# Substitutions in a minibinder against osmotically inducible protein C

The target was osmotically inducible protein C from Bacillales: MSQLIQFKVEGKGNGMRTDAMAGKHQIAIDEPESFGGKDSAIDPLSAFLSSLMACENVMAQIIAQEMKFDLKGISFEVEGNLDIRGLMGDLEVKPYFKNVRVLAYVETSESQERIDELQKNVDIRCPIFRTLKDAGIPIENCWVKATVTV

The starting design was a 90-residue minibinder: GKAKDLKKLIDSAKEIRKEKNPSDIKFKLVVLFQEVNRTIDKNERDKASGDYSEEFDKILKRISKAAQVLLKNFTPENAEKFFDLMMSLQ

In silico complex, binder last:
């Protein structure tokens, strides 16, 4: 038996800028001037990578509690590569990301082996990660122990 | 044994140092740091079988400390300091 929950986002474009609402929360997305935007907000592709980063973080917080994992902090670097020719109109070039890389720096007293367990569980359950992986996008996720800074 | 495990880490660092693309260097160094941490964990588990090496632990902890410095401020200068440490352990 499915338990579907709807996520709805409504918004308006003004030139290349999009203003969107999800309930009472809002986000703005634009493009750099070199691409015809006004450089007033994050670009769509970077916003997409940011949503992956955020989903990984939310799942990490949830699963760390389930595992009784000492998650003192976590930070991310996410990059994606694509061939720009696809979005520019070359129909023989796929416009989607050729690969995505996630680096996570985990501040914890736990061992790297427990970090590996946390990451495995996060990647299995993260909707955005699974959307990319199950779509066949090459995605690498590397979580490393970082010393707690004082 | 421990010497072979250390050699594997050193050899990985040598190969990473040859990389030209800064983004690839950073990614591969972080992967290497995972392996250093996993090697520390493995040596700790060897206490149960009597195969633990305190000397190896000290070497791995030196590498891990240098790795943490590099992670905190990932610059070419700090990367070279890390590579110099790894070469000194040959």
């Amino acid at each position: 038996m499915s338990q579907l929950i709807q996520f709805k986002v409504e918004g308006k474009g003004n030139g290349m800028r999009t203003d969107a609402m999800a309930g009472k929360h809002q986000i703005a997305i634009d493009e750099p001037e070199s691409f015809g935007g006004k450089d007033s907000a994050i670009d769509p592709l970077s916003a997409f990578l940011s949503s992956l980063m955020a989903c990984e973080n939310v799942m990490a917080q949830i699963i760390a509690q389930e595992m009784k994992f000492d998650l003192k902090g976590i930070s991310f670097e996410v990059e994606g590569n694509l061939d720009i020719r696809g979005l520019m109109g070359d129909l023989e070039v796929k416009p989607y990301f050729k690969n995505v890389r996630v680096l996570a720096y985990v501040e914890t007293s736990e061992s790297q082996e427990r970090i590996d367990e946390l990451q495995k569980n996060v990647d299995i359950r993260c909707p955005i990660f699974r959307t990319l992986k199950d779509a066949g996008i090459p995605i690498e996720n590397c979580w490393v122990k970082a010393t707690v800074t004082v | 044994g421990k010497a072979k495990d250390l050699k594997k880490l050193i050899d990985s660092a040598k190969e990473i140092r040859k990389e030209k693309n800064p983004s690839d260097i950073k990614f591969k160094l972080v992967v290497l740091f995972q392996e250093v941490n996993r090697t520390i964990d493995k040596n700790e588990r060897d206490k149960a079988s009597g195969d633990y090496s305190e000397e190896f632990d000290k070497i791995l902890k030196r590498i891990s400390k240098a790795a943490q410095v590099l992670l905190k401020n990932f610059t070419p200068e700090n990367a070279e300091k890390f590579f110099d440490l790894m070469m000194s352990l040959q």

All structures and binding outcomes described here were predicted by computation, and none was measured.

## The target's strands and neighbouring helix

The first mutant, V30A with Q68N, scored above the starting design and became the running best. In the binder's second helix, Val30 had rested against the target's strand residues Leu103, Cys142 and Val144. Alanine reached only Leu103, while the binder's Phe33 took up contact with Val144. In the third helix, Asn68 still touched the target's Thr147 but gave up the glutamine's hydrogen bonds. A smaller residue at 30 may have let the helix settle differently, though neither substitution was tested alone.

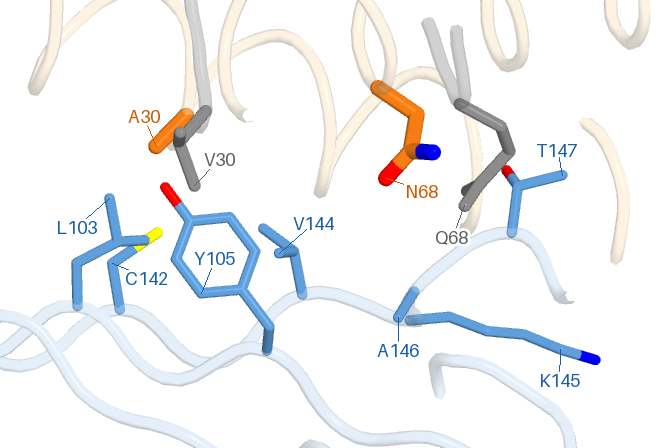
V30A and Q68N, with old side chains in gray, new ones in orange, and target residues including Leu103, Val144 and Thr147 in blue. Throughout, dashed lines are the polar contacts of just the one model drawn; some don't hold up in repeat predictions, and the text doesn't count them.

D24N with R38Q scored level with the running best and was not kept. Both substitutions removed a charge from the second helix, turning salt bridges with the target's Arg101 and Asp116, respectively, into hydrogen bonds. Neutral polar partners seemed adequate there, at least in this combination.

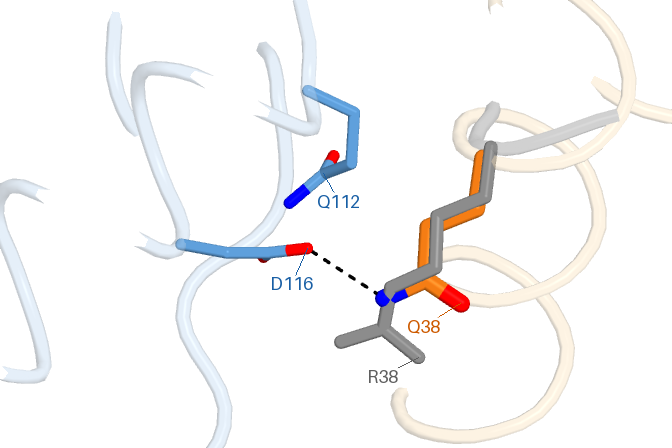
R38Q beside the target's Gln112 and Asp116.

S12T made no real difference, so the running best stood. Position 12 lay in the binder's first helix, where neither serine nor threonine had a lasting contact with the target.

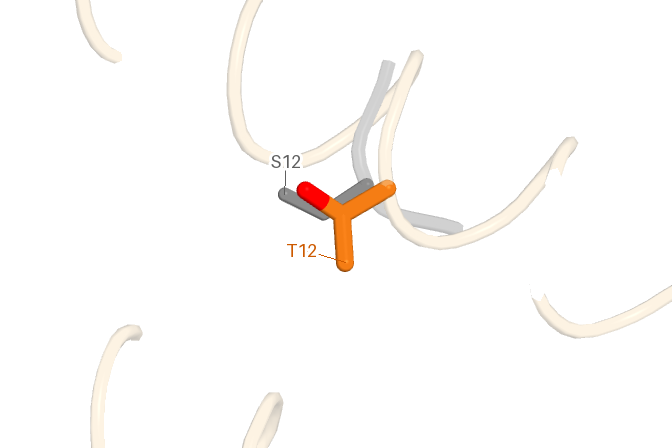
S12T, with no target residue near enough to be drawn.

On its own, Q34R scored above the running best and was carried forward. Gln34, in the second helix, had touched the target's Cys142 and hydrogen-bonded to the backbone of Trp143. Arginine kept Cys142, added Gln112 on the target's helix, and bonded to the backbone of Asn141 instead. Its long stem and hydrogen-donating tip probably suited a site where one side chain could lie against the helix and also reach the strand backbone.

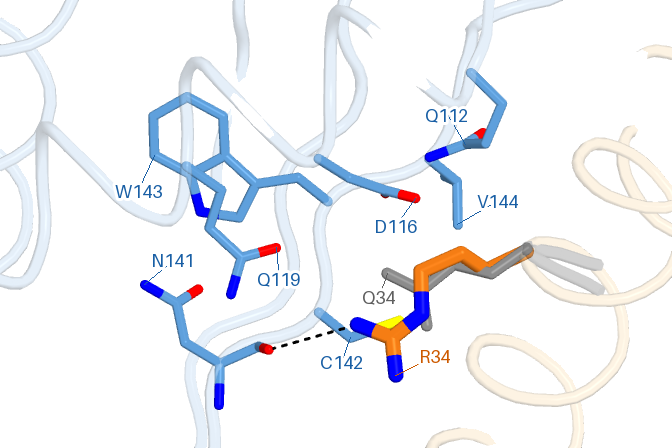
Q34R among the target's Gln112, Asn141, Cys142 and Trp143.

The mutant combining A30V and R38K scored below the running best. Lys38 preserved the salt bridge to the target's Asp116. The restored valine regained the target's Val144, and the binder's Phe33 lost it, reversing the exchange seen in the first mutant. This suggested that bulk at 30 competed with Phe33 for the same surface, although the lysine could have shared the blame.

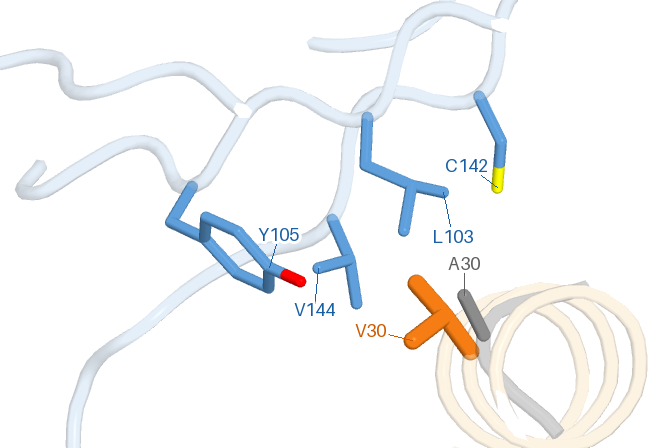
A30V facing the target's Leu103, Tyr105, Cys142 and Val144.

R34Y fell far below the running best. Tyrosine lay against the target's Gln112 and Asp116 and hydrogen-bonded to the latter, but it abandoned Cys142 and the Asn141 backbone. The rigid ring engaged only the helical side of the site, which apparently could not make up for leaving the strand.

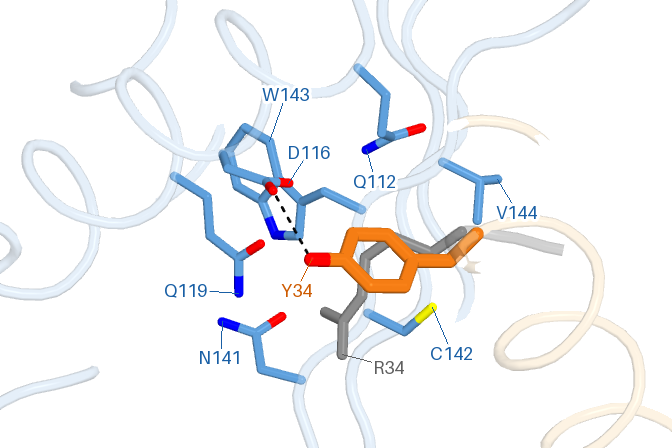
R34Y with the target's Gln112, Asp116, Asn141 and Cys142.

## The surface around the target's Tyr105 and Leu103

Together, V69T and L71F scored above the running best, and both were carried forward. These positions lay in the binder's third helix, where residue 69 stayed clear of the target before and after. Phe71 met the target's Tyr105, as leucine had, and an aromatic ring plausibly offered the tyrosine a broader surface. Elsewhere, the binder's Arg34 gained contact with the target's Val144, and Asn68 found a hydrogen bond to the target's Thr147 backbone. The benefit could not be assigned to either substitution alone.

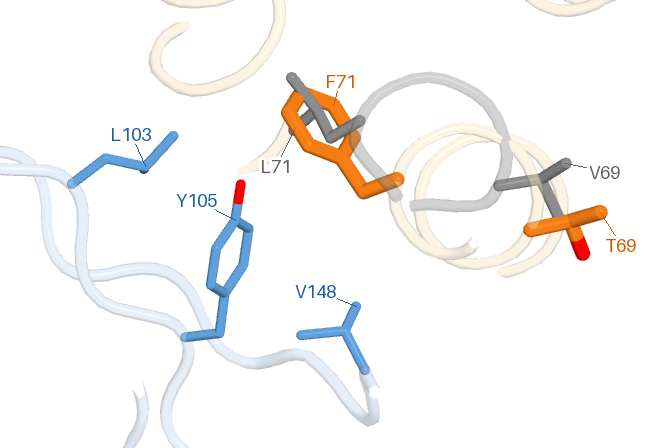
L71F and V69T, shown with the target's Leu103, Tyr105 and Val148.

F27Y with A30M, both in the second helix, came in below the running best. Tyr27 retained the phenylalanine's contacts with the target's Arg101, Glu140 and Cys142 and added Leu103, while Met30 extended beyond Leu103 to Tyr105 and Val144. However, the binder's Asn37 lost a hydrogen bond to the target's Lys145 backbone. The added bulk may have propped the helix away from the strand, so touching more of the target did not mean fitting it better.

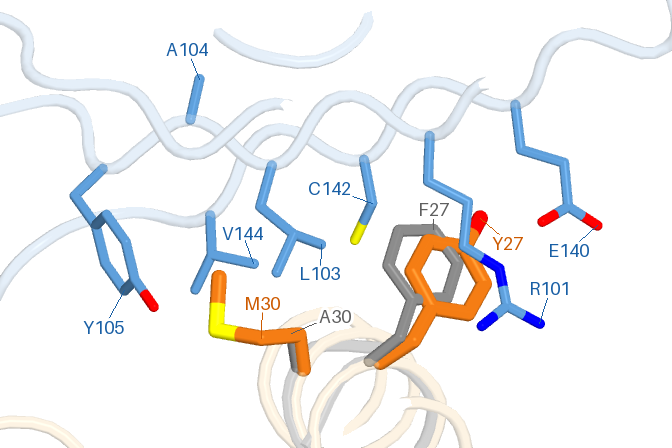
F27Y and A30M against the target's Arg101, Leu103, Tyr105, Glu140, Cys142 and Val144.

F27Y alone scored about even with the running best and was not adopted. Either ring lay against the target's Arg101, Glu140 and Cys142, and the hydroxyl added no new interaction. That made methionine the likelier cause of the preceding drop, in keeping with a preference for a small residue at 30.

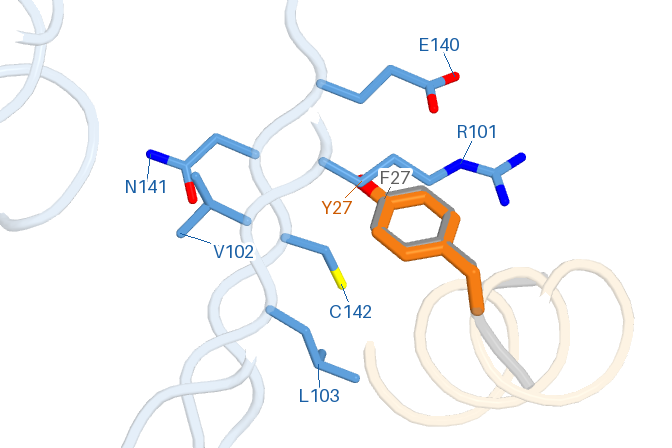
F27Y next to the target's Arg101, Glu140 and Cys142.

## The start of the target's helix

With R38W, the design scored below the running best. Tryptophan leaned on the target's Glu113 but could not replace the salt bridge to Asp116. The binder's Arg34 paired with that aspartate instead and let go of the target's Asn141 backbone. One reading was that a polar partner for Asp116 at position 38 left Arg34 free to engage the strand.

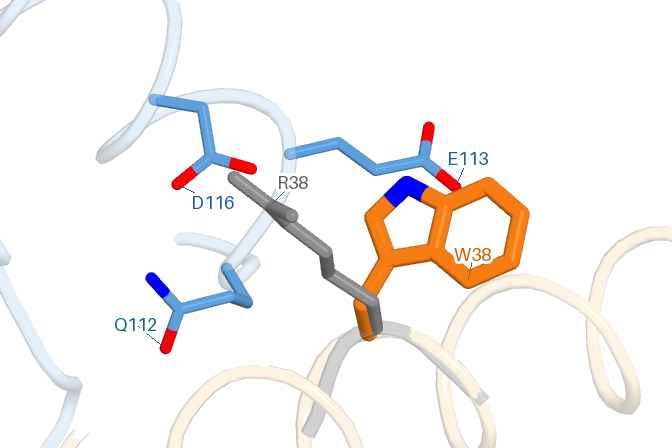
R38W near the target's Gln112, Glu113 and Asp116.

D24N with R38P landed far below the running best. Asn24 again hydrogen-bonded to the target's Arg101, an exchange tolerated earlier, so suspicion fell on the proline. It touched the target's Gln112 and Glu113 but offered nothing to Asp116. The binder's Arg34 also lost its backbone hydrogen bond, and neighbouring Asn37 lost its hold on the target's Gln112. Proline lacks the amide hydrogen needed within a helix, and it probably distorted this stretch of the binder.

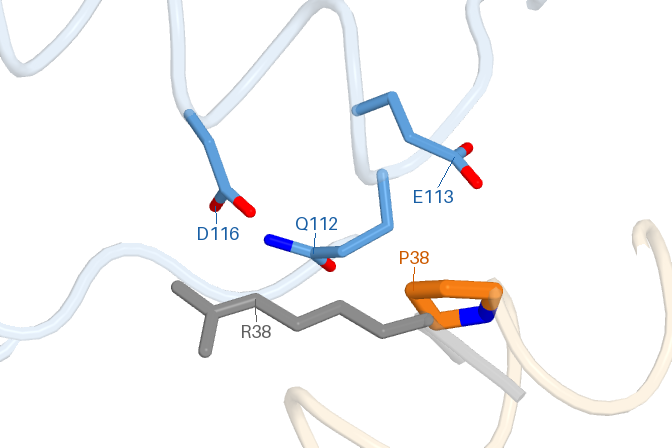
R38P alongside the target's Gln112, Glu113 and Asp116.

D41S also scored below the running best. Asp41, further along the second helix, had nestled against the target's Ser111 and Glu113 and hydrogen-bonded to the backbone of Gln112 and Glu113. Serine only grazed these residues. Backbone amides exposed at the start of a helix are good partners for a carboxylate, and this capping arrangement seemed to outweigh any repulsion from the Glu113 side chain.

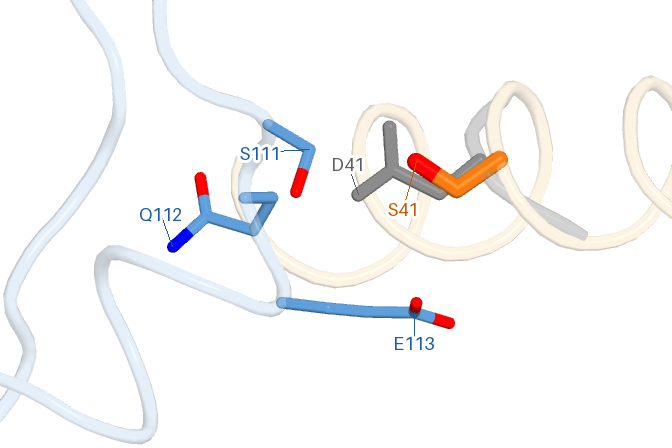
D41S at the target's Ser111, Gln112 and Glu113.

## Charged and hydrophobic sites along the strands

Combining K26G with F33L put the design far below the running best. Glycine erased the salt bridge from the binder's Lys26 to the target's Glu77, and may also have loosened the second helix. Leu33 merely brushed the target's Val144, where phenylalanine had covered both Val144 and Ala146. The binder's Asn37 and Asn68 lost their hydrogen bonds to the target backbone at Lys145 and Thr147 as well. Either substitution could have been costly.

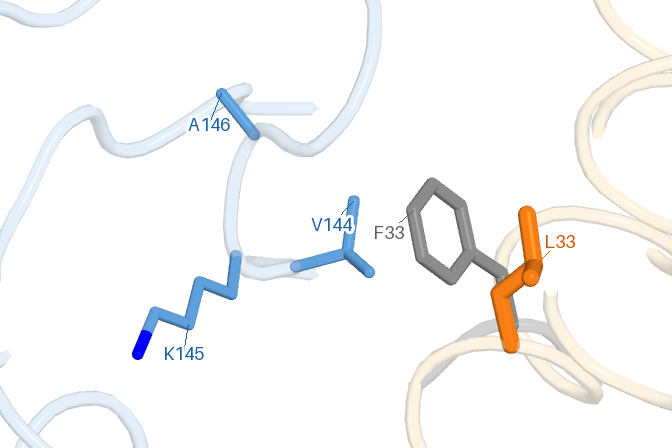
F33L beside the target's Val144, Lys145 and Ala146.

The D24W and F27Y mutant scored below the running best. Tyr27 kept the same neighbours as phenylalanine and had been neutral alone, which implicated the tryptophan. Trp24 lay against the target's Arg101 in place of the aspartate's salt bridge, and a new hydrogen bond from the binder's Ser23 to that arginine evidently did not compensate. Position 24 appeared to suit a small polar partner better than a large ring.

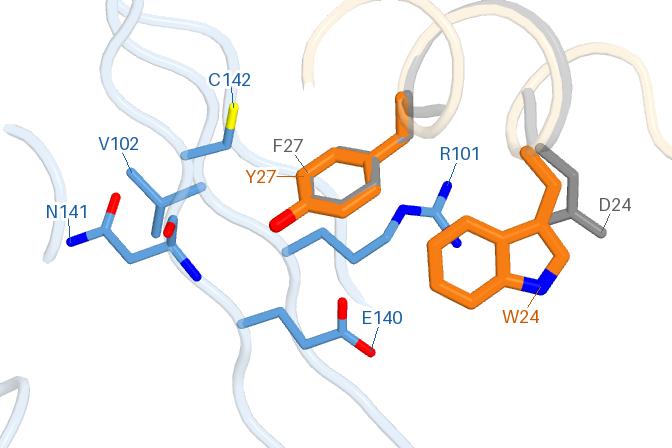
F27Y and D24W with the target's Arg101, Glu140 and Cys142.

F33L with R34Q scored far below the running best. Gln34 returned to the target's Trp143 backbone, giving up the arginine's contacts with Asn141 and Val144, and glutamine had already proved the less favored residue there. Leu33 again left the target's Ala146 and scarcely reached Val144, and the binder's Asn37 and Asn68 again lost their backbone partners. Since those losses occurred in both leucine mutants, Phe33 probably helped seat the neighbouring polar groups, though its own contribution was never isolated.

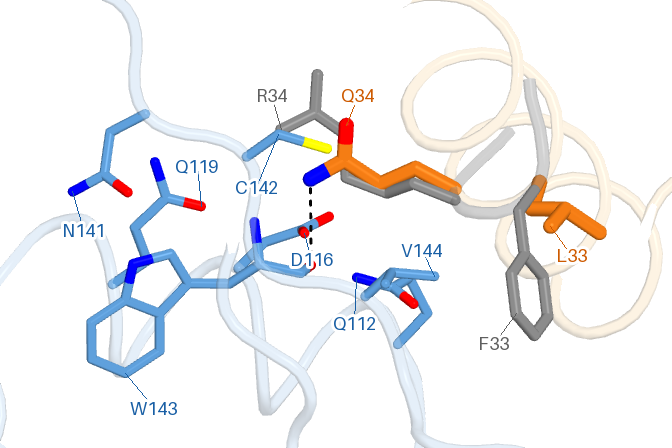
R34Q and F33L among the target's Gln112, Asn141, Cys142, Trp143 and Val144.

## The rim near the target's Glu113

V31A with R45H scored on a par with the running best and was not retained. In the second helix, Ala31 kept only a glancing contact with the target's Cys142, against which valine had rested. His45 replaced the salt bridge to the target's Glu113 with a hydrogen bond, and the binder's Asp41 no longer sat close to that glutamate's negative charge. Neither original side chain looked essential, although small gains and losses might have cancelled.

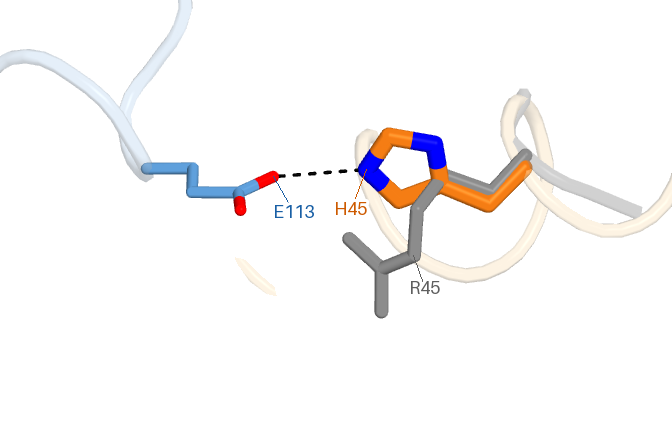
R45H opposite the target's Glu113.

R45S paired with F71L scored below the running best. Ser45 lost touch with the target's Glu113, while Leu71 still contacted the target's Tyr105. The broken salt bridge was the more visible change, but the mutant also gave up an aromatic pairing, and this comparison could not separate the two.

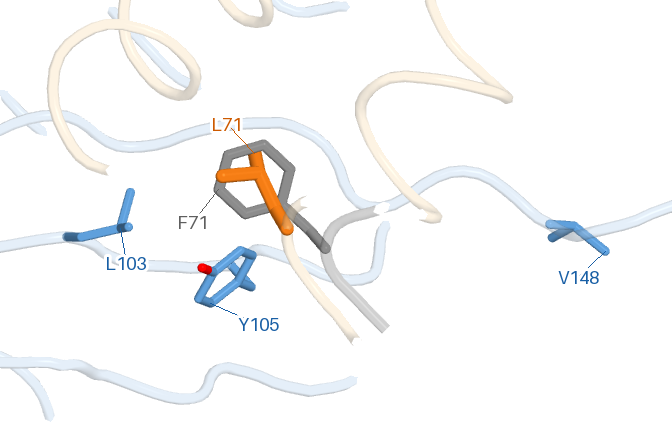
F71L near the target's Leu103, Tyr105 and Val148.

R45N by itself roughly matched the running best, which stayed unchanged. Asparagine hardly reached the target's Glu113, so the salt bridge appeared dispensable. By inference, the preceding drop owed more to losing Phe71, which agreed with the gain when that ring was introduced.

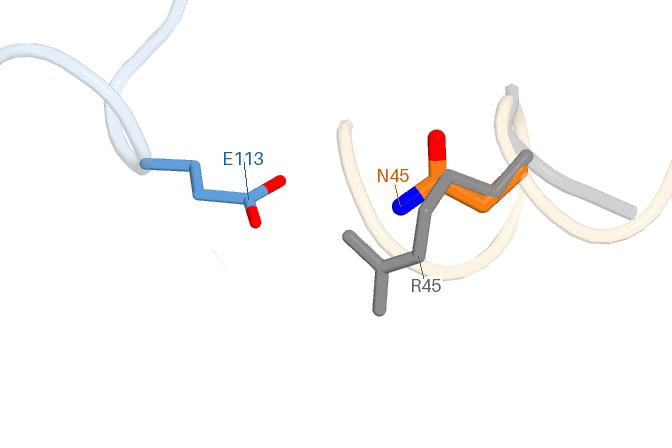
R45N beside the target's Glu113.

## The whole interface

The best design overall carried V30A, Q34R, Q68N, V69T and L71F. It scored far above the starting design, and its interface was predicted with confidence.

Its sequence was: GKAKDLKKLIDSAKEIRKEKNPSDIKFKLAVLFREVNRTIDKNERDKASGDYSEEFDKILKRISKAANTLFKNFTPENAEKFFDLMMSLQ

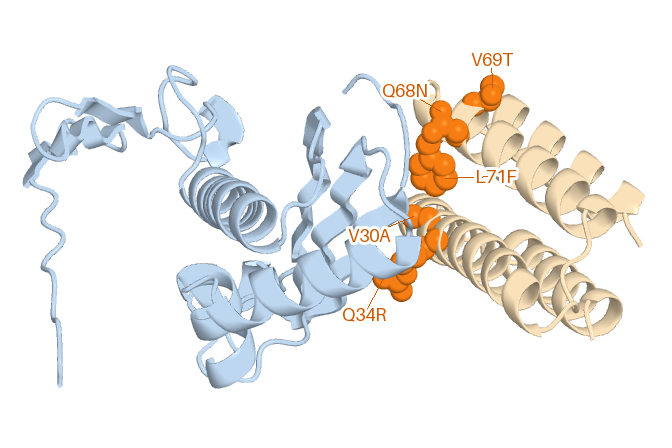
The final complex, with the target in pale blue, the binder in pale orange, and side chains that differ from the start as orange spheres.

The predictions favored a binder whose second helix engaged both the target's strands and the start of the adjacent helix. The clearest preferences involved the target's backbone: arginine at binder position 34 reaching Asn141, and aspartate at 41 capping Gln112 and Glu113. With less direct support, they favored phenylalanine at 33 over the target's Val144 and Ala146, phenylalanine at 71 against Tyr105, and a small alanine at 30 over Leu103. Either phenylalanine or tyrosine served at 27.

Around that core, the predictions favored polar partners for the target's charges: aspartate or asparagine at binder position 24 for Arg101, and arginine at 38 for Asp116, where glutamine was also tolerated before Arg34 was introduced. Lysine at 26, facing the target's Glu77, may have mattered too, whereas binder positions 12, 31 and 45 accepted change. The substitutions to avoid for predicted binding were tyrosine at 34, serine at 41 and tryptophan at 38, and probably also tryptophan at 24, bulk at 30, leucine at 33 or 71, and proline or glycine within the contacting helix.